# Mutating a minibinder against a hemerythrin-like protein

The target was a hemerythrin-like domain-containing protein from Streptomyces.

Target sequence: MGDTTKNAGALLYEEFVAIHEVLRRGTAMVADAYKALARGDEVDPGELAEAARWLLAFTHAHHRAEDDVFWPLLHALYPRQKTELAELSAEHAVLDQALNDLEAAALGPSHRDGEPSPGPTGRASEAATRVRDIMAGHLAAEEAVVEGLFPGVPEADVVWLREAFIQGSPRFGLHLMFGLLEDPEPARGQDLLRENFPPALRDAREGLLEQYRITREALAA

Starting binder sequence: MSKELVRFIKNGKKFYEENLEDAKKAVEEYVETGKVNLDVVEVKLNAMSNNLSEYIEEVKDDPELKELKEELEDLLEEVEKVLKEVKKLK

This is the structural model for those sequences.
Amino acid sequence: MGDTTKNAGALLYEEFVAIHEVLRRGTAMVADAYKALARGDEVDPGELAEAARWLLAFTHAHHRAEDDVFWPLLHALYPRQKTELAELSAEHAVLDQALNDLEAAALGPSHRDGEPSPGPTGRASEAATRVRDIMAGHLAAEEAVVEGLFPGVPEADVVWLREAFIQGSPRFGLHLMFGLLEDPEPARGQDLLRENFPPALRDAREGLLEQYRITREALAA
Amino acid sequence: MSKELVRFIKNGKKFYEENLEDAKKAVEEYVETGKVNLDVVEVKLNAMSNNLSEYIEEVKDDPELKELKEELEDLLEEVEKVLKEVKKLK
């Protein structure tokens, strides 16, 4: 008896959890870096601002894919799950508010032209921490709902969902996504996720991981 | 507009052209058999409509991309026609 071949939907769930791990690790990375900056540690404020911008873009893209594609498709396949899926979408509004607060505190205009401005301090740290904490609860709620649903998704729809995710993903910060799939350890499902990346992206992996290491060092990792 | 972004949009356009053909076949199968989940088809068509609209916004002001813009608009029009048909059949 060889290994059971998992159905496409079960494999998609593992990839979904791997993307969620990027979000967990990304929100923690940004929160830890703003906390370090607020403590006076040597954190490169430009690299941190770029990481925060990436985190915002990546999270918004993920939520859009869920709200516009994933949840409606699951609702169409599982009409009885309408309430649970709607509750997950409502949680996106709460998280969106926390993300807006982080953006304003960390990336908004905060200084006059030509004068160095200390990066946002206690407010950015507090906002980033709130994003991290809300995200953790939200991702757990999503996983609890969809774990039993993804295995029943037909293979053609799984292929569609992957492409919709790829088409909606940010076109910058790829080194952060690749690094966070492996740091501190390889996320469950990351091999499956990478196998479905476009070939040019798969071929760039080692270079992206080197860029990630440089970024983590700049964030006082 | 960067060459990589244009290539990305063209790849997405091609993917949606193929899925539009699949949606048309699904509508025909529904009419013949009644055994197609039109809610799934509708979700896919809505997603294509939204994303094509975004592509059009991204290219609309670049005169070198006028032909691509027109192709995206033509595709969007076809997607919306099939979407209307799906909604009538439900």

All structures and binding outcomes described here were computed, not measured.

## Valine 43 to leucine

Once valine 43 was changed to leucine, the binder was predicted to grip the target more loosely than the starting design. On the binder's second helix, both side chains lay against the target's Pro72 and Leu73. With leucine, however, binder Asn37 lost its hydrogen bond to the backbone of target Ala76, and binder Asp39 and Val40 lost contact with target Ala76 and Leu77, respectively. The longer side chain may have pushed this stretch away. The starting design remained the working design.

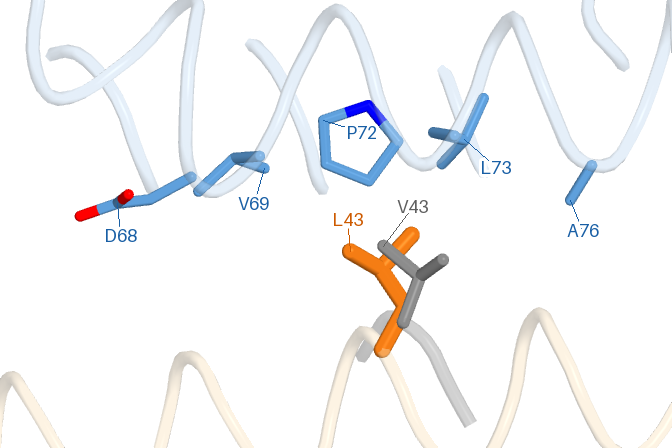
Valine 43 to leucine, with the old side chain gray, the new one orange, and target residues, including Pro72, Leu73 and Ala76, blue. In every panel, a dashed line is a polar contact in that particular model; the description keeps to bonds found in a majority of the models.

## Asparagine 11 to arginine and alanine 47 to methionine

Within the binder, changing asparagine 11 to arginine and alanine 47 to methionine increased predicted affinity. Asn11, on the first helix, had no lasting target contact, whereas arginine formed a salt bridge with target Glu163. On the second helix, Ala47 had touched only target Trp160, while methionine also reached Val69, Glu163 and Ala164. Both charge pairing and fuller packing plausibly helped, but this variant could not separate them. Both mutations entered the working design.

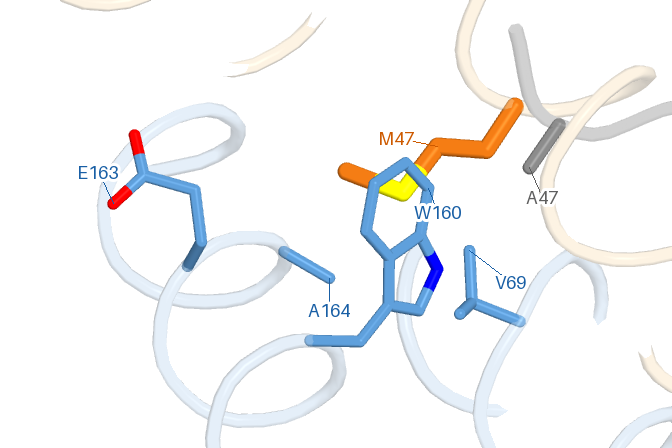
Alanine 47 to methionine, beside target Val69, Trp160, Glu163 and Ala164.

## Valine 43 to tryptophan and methionine 47 to tryptophan

What changing valine 43 and methionine 47 to tryptophan did, basically, was reduce predicted binding severely. Val43 had rested on target Pro72 and Leu73, and Met47 on the patch around target Trp160. Neither tryptophan could be placed reliably. Two large rings a helical turn apart may have overcrowded the interface, and the pair was discarded.

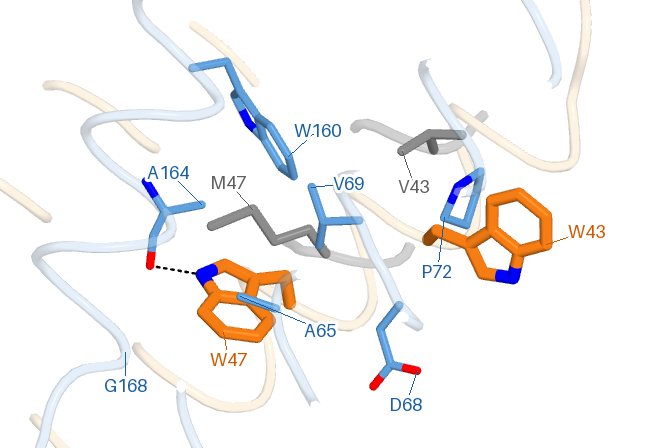
Valine 43 and methionine 47 to tryptophan, with target residues including Val69, Pro72 and Trp160.

## Serine 53 to threonine

In summary, serine 53 to threonine was predicted to be a neutral change. Neither residue at this second-helix position held a contact with the target, so the extra methyl group apparently had nothing to bind. The working design kept serine.

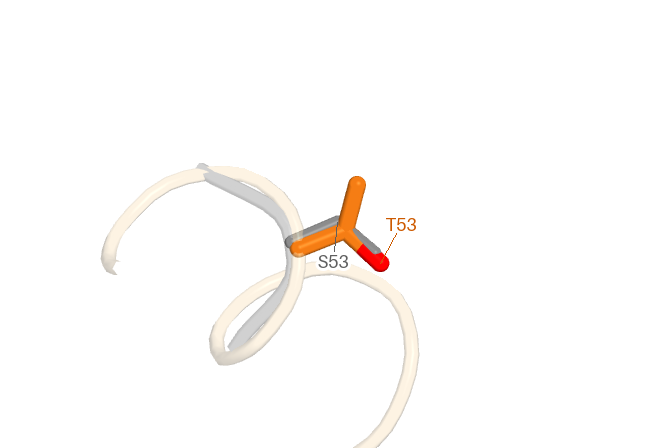
Serine 53 to threonine, with no target residue near enough to draw.

## Arginine 11 to alanine and asparagine 19 to tryptophan

When the binder took on arginine 11 to alanine and asparagine 19 to tryptophan, the result was a predicted loss of binding. Alanine gave up the salt bridge to target Glu163. Farther along the first helix, Trp19 touched target Trp160, as Asn19 already had. The missing charge pair was a likely cause, although the bulky ring may also have contributed. Neither mutation was kept.

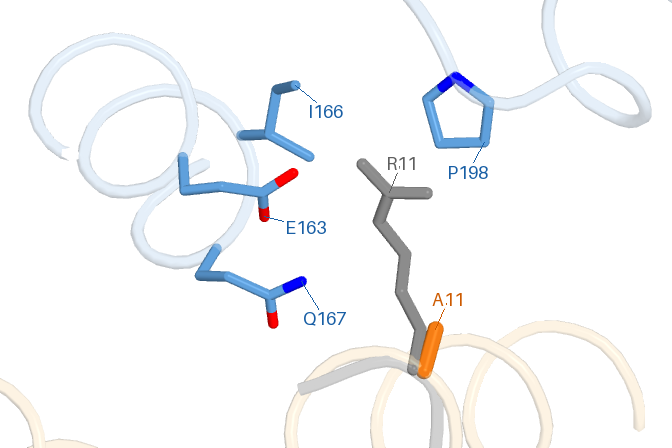
Arginine 11 to alanine, near target Glu163, Ile166, Gln167 and Pro198.

## Phenylalanine 15 to leucine

As long as phenylalanine 15 to leucine was included, the binder was expected to underperform the working design by a wide margin. From the first helix, Phe15 had covered target Val159, Trp160 and Glu163, but leucine reached only Glu163. Binder Tyr16 also came away from Trp160, and new packing of binder Asn51 and Tyr55 against target Gln167 did not compensate. Because leucine is also hydrophobic, the broad, flat shape of the ring was probably what mattered. Phe15 stayed.

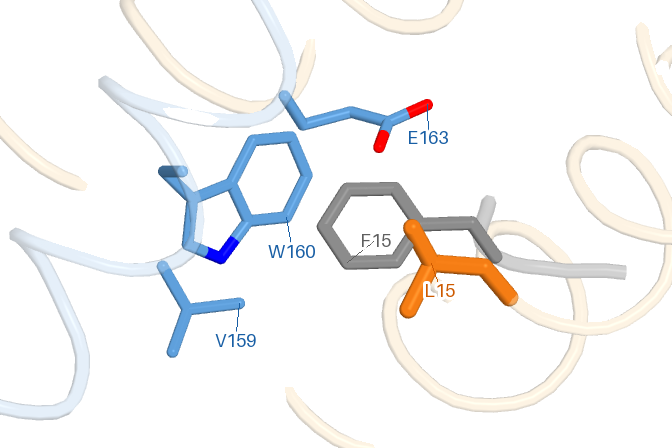
Phenylalanine 15 to leucine, beside target Val159, Trp160 and Glu163.

## Lysine 44 to tyrosine

Once lysine 44 was changed to tyrosine, the modelled grip was looser than the working design's. Lys44, on the second helix, had formed a salt bridge with target Asp157 and leaned on Trp160. Tyrosine touched both, added target Leu73 and hydrogen-bonded to Asp157. A neutral hydroxyl was apparently a poor substitute for a positive charge beside that carboxylate, even with broader packing. Lysine was retained.

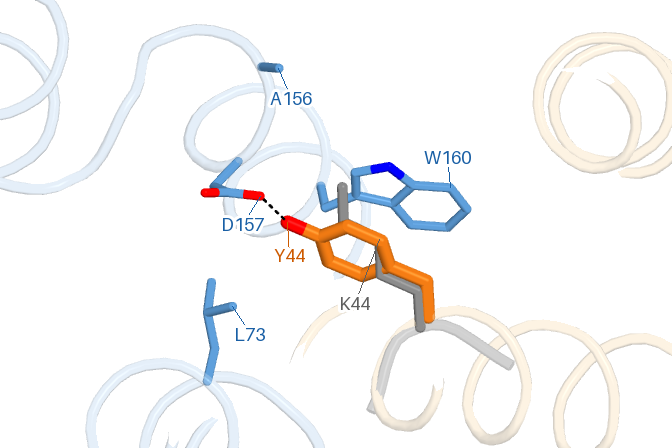
Lysine 44 to tyrosine, among target Leu73, Ala156, Asp157 and Trp160.

## Aspartate 39 to methionine and valine 43 to glutamine

Within the binder's second helix, changing aspartate 39 to methionine and valine 43 to glutamine sharply decreased predicted affinity. Met39 touched target Ala76 as aspartate had, while Gln43 kept target Pro72 but lost Leu73. Binder Val40 and Lys44 gained packing against target Ala76 and Asp157, respectively, without rescuing the variant. A polar amide on a hydrophobic patch may have been costly, but methionine's share was unknown. Both mutations were dropped.

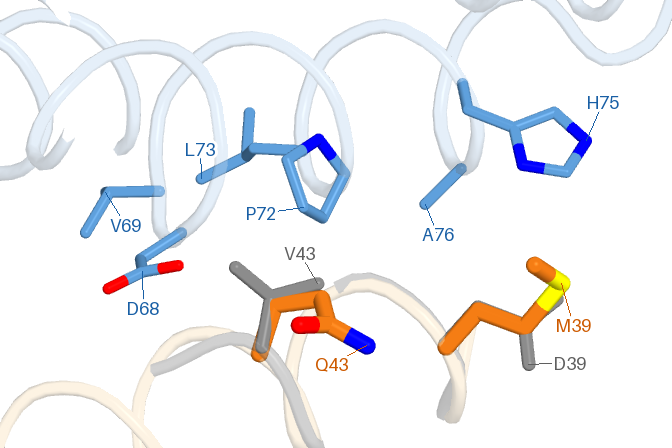
Aspartate 39 to methionine and valine 43 to glutamine, with target residues including Pro72, Leu73 and Ala76.

## Valine 43 to leucine, alongside Arg11 and Met47

What valine 43 to leucine did in this newer background was reduce predicted binding. Leucine preserved the contacts with target Pro72 and Leu73, but binder Asp39 and Val40 again parted from target Ala76 and Leu77. The repetition suggested that compact valine let its neighbours sit closer to the target. Val43 remained.

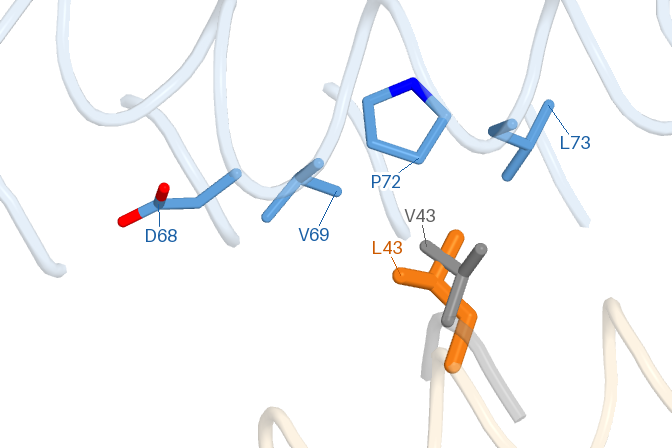
Valine 43 to leucine, beside target Asp68, Val69, Pro72 and Leu73.

## Glutamate 54 to aspartate

The computed verdict on glutamate 54 to aspartate was a neutral change. Shortening this second-helix side chain removed its salt bridge with target Arg64 and left no stable contact. That bridge apparently contributed little, as often happens when water competes for charged groups. The working design kept glutamate.

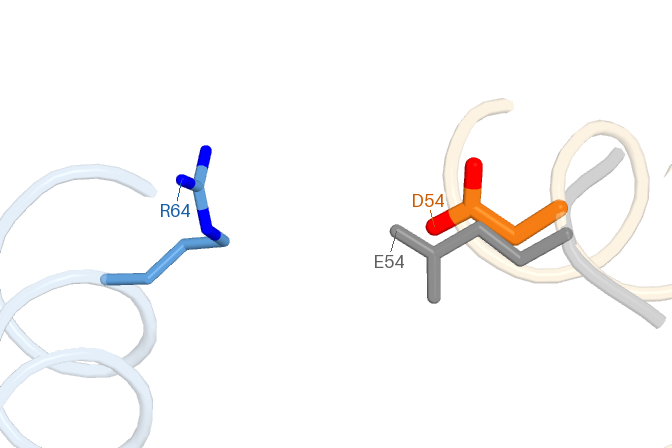
Glutamate 54 to aspartate, near target Arg64.

## Lysine 69 to leucine and lysine 90 to leucine

When the binder took on lysine 69 to leucine and lysine 90 to leucine, the result was essentially no change in predicted binding. Position 69, on the third helix, and position 90, at the chain's end, engaged the target neither before nor after. The added hydrophobic groups presumably had no partner there, and neither was adopted.

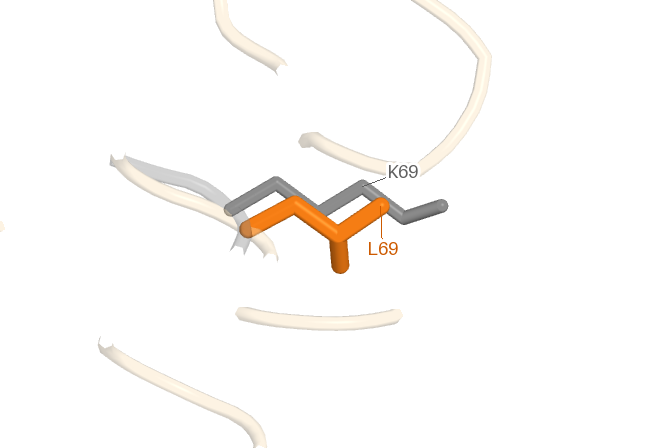
Lysine 69 to leucine, with no target residue close enough to show.

## Aspartate 39 to asparagine

As long as aspartate 39 to asparagine was included, the binder was expected to track the working design closely. The similarly sized amide touched target Ala76 just as aspartate had, suggesting that the negative charge was unimportant. Asp39 stayed.

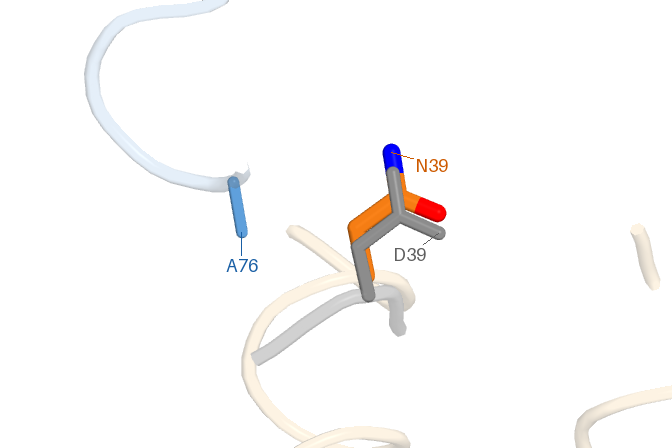
Aspartate 39 to asparagine, beside target Ala76.

## Glutamate 4 to tryptophan

Once glutamate 4 was changed to tryptophan, the binder was predicted to grip more tightly than the working design. Glu4, early in the first helix, had no persistent target partner, whereas the indole ring reached target Leu174 and Ala200. Covering this hydrophobic surface probably outweighed any cost of losing the contact between binder Asp39 and target Ala76. Trp4 joined the working design.

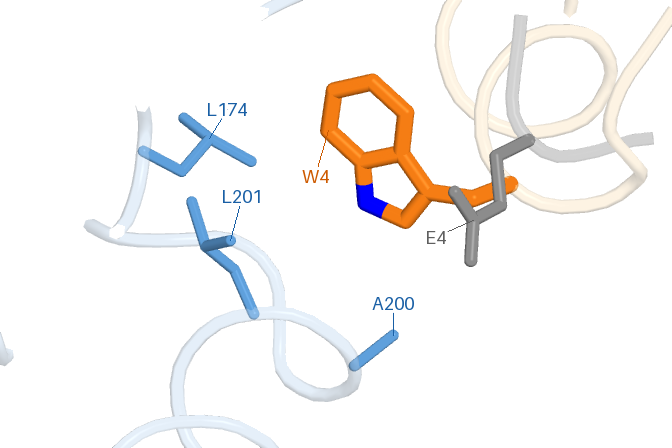
Glutamate 4 to tryptophan, beside target Leu174, Ala200 and Leu201.

## Arginine 11 to lysine

Within the binder, the arginine 11 to lysine change decreased predicted affinity. Arginine had paired with target Glu163 and rested against Pro198, but lysine held neither contact. Binder Trp4 also lost target Leu174, and binder Asn19 lost a hydrogen bond to target Trp160, although binder Asp39 regained target Ala76. Positive charge alone seemed insufficient, perhaps because the site needed arginine's reach and flat guanidinium group. Arg11 was retained.

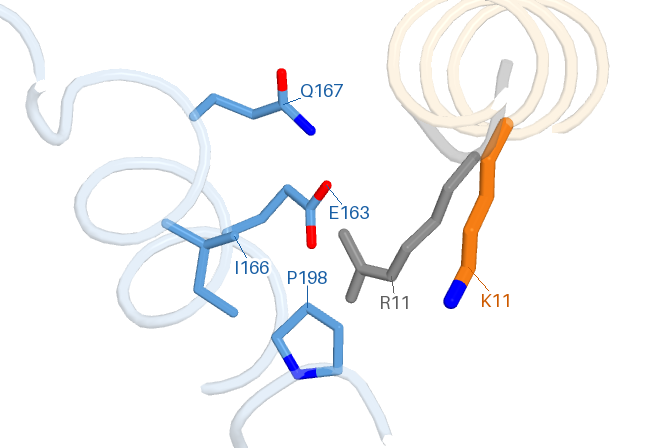
Arginine 11 to lysine, near target Glu163, Ile166, Gln167 and Pro198.

## Phenylalanine 8 to isoleucine and methionine 47 to tryptophan

What phenylalanine 8 to isoleucine and methionine 47 to tryptophan did together was weaken modelled binding. Phe8, on the first helix, had nestled against target Ile166, Gln167 and Arg171, whereas isoleucine made only a backbone hydrogen bond to Gln167. Trp47 kept target Val69, Trp160 and Ala164 but traded Glu163 for Asp68. Either lost aromatic packing at position 8 or rigid bulk at 47 could have been responsible. Neither mutation was carried forward.

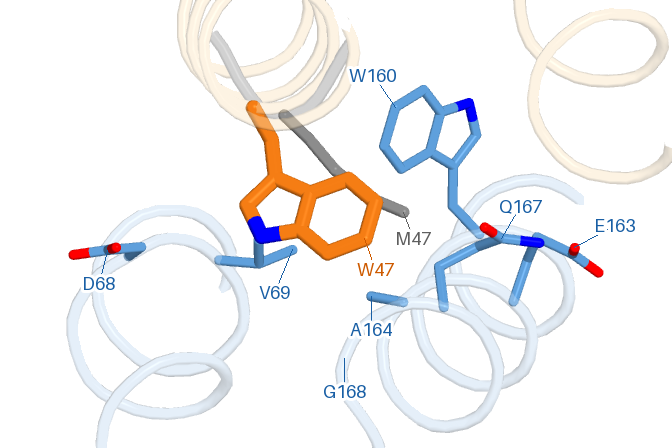
Methionine 47 to tryptophan, with target residues including Asp68, Val69, Trp160, Glu163 and Ala164.

## Leucine 5 to threonine

In summary, leucine 5 to threonine was a predicted improvement. Both residues touched target Arg171 from the first helix, so the contact differences lay elsewhere. Binder Ser2 now lay against Arg171 and hydrogen-bonded to its backbone, and binder Trp4 reached target Ala204. Meanwhile, binder Phe8 lost its packing against target Gln167, and binder Asn19 its hydrogen bond to target Trp160. The smaller threonine may have let the start of the chain settle closer. It entered the working design.

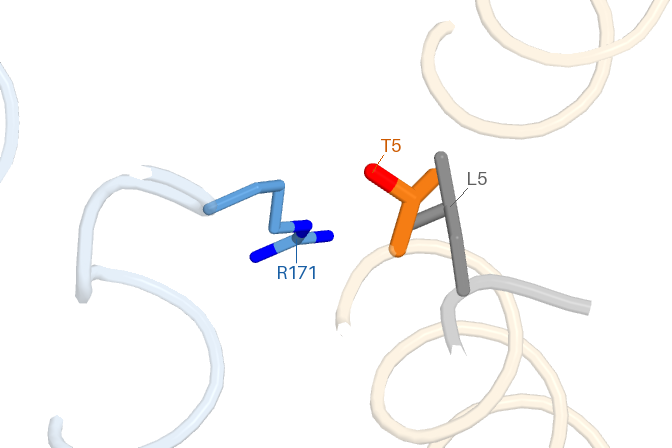
Leucine 5 to threonine, beside target Arg171.

## The final design and the target's preferences

The best design combined glutamate 4 to tryptophan, leucine 5 to threonine, asparagine 11 to arginine and alanine 47 to methionine. It was predicted to bind far better than the starting design, and its interface was modelled with confidence.

Final binder sequence: MSKWTVRFIKRGKKFYEENLEDAKKAVEEYVETGKVNLDVVEVKLNMMSNNLSEYIEEVKDDPELKELKEELEDLLEEVEKVLKEVKKLK

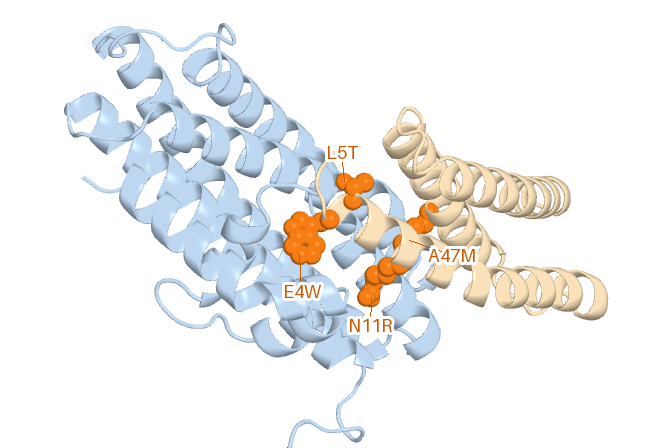
The final complex, with the target pale blue, the binder pale orange, and side chains differing from the start as orange spheres.

The predictions favored a binder that surrounded target Trp160 with aromatic and flexible hydrophobic side chains. Binder Phe15 had the clearest support, with Tyr16, Met47 and Met48 also in contact, though Met47 was never tested alone. Nearby, the target's acidic residues were best matched by binder Lys44 at Asp157 and by arginine specifically, at binder position 11, at Glu163.

At one end of the interface, the predictions favored a large ring at binder position 4 for the hydrophobic patch of target Leu174, Ala200, Leu201 and Ala204, with the binder's small Thr5 and probably its aromatic Phe8 against target Arg171. At the other, they favored compact binder Val43 against target Pro72 and Leu73.

Mutations away from the interface, and conservative swaps at binder positions 39 and 54, brought no predicted gain. The changes the predictions argued against were enlarging Val43, removing the Phe15 ring, replacing Arg11 or Lys44, and, less certainly, placing tryptophan at position 47.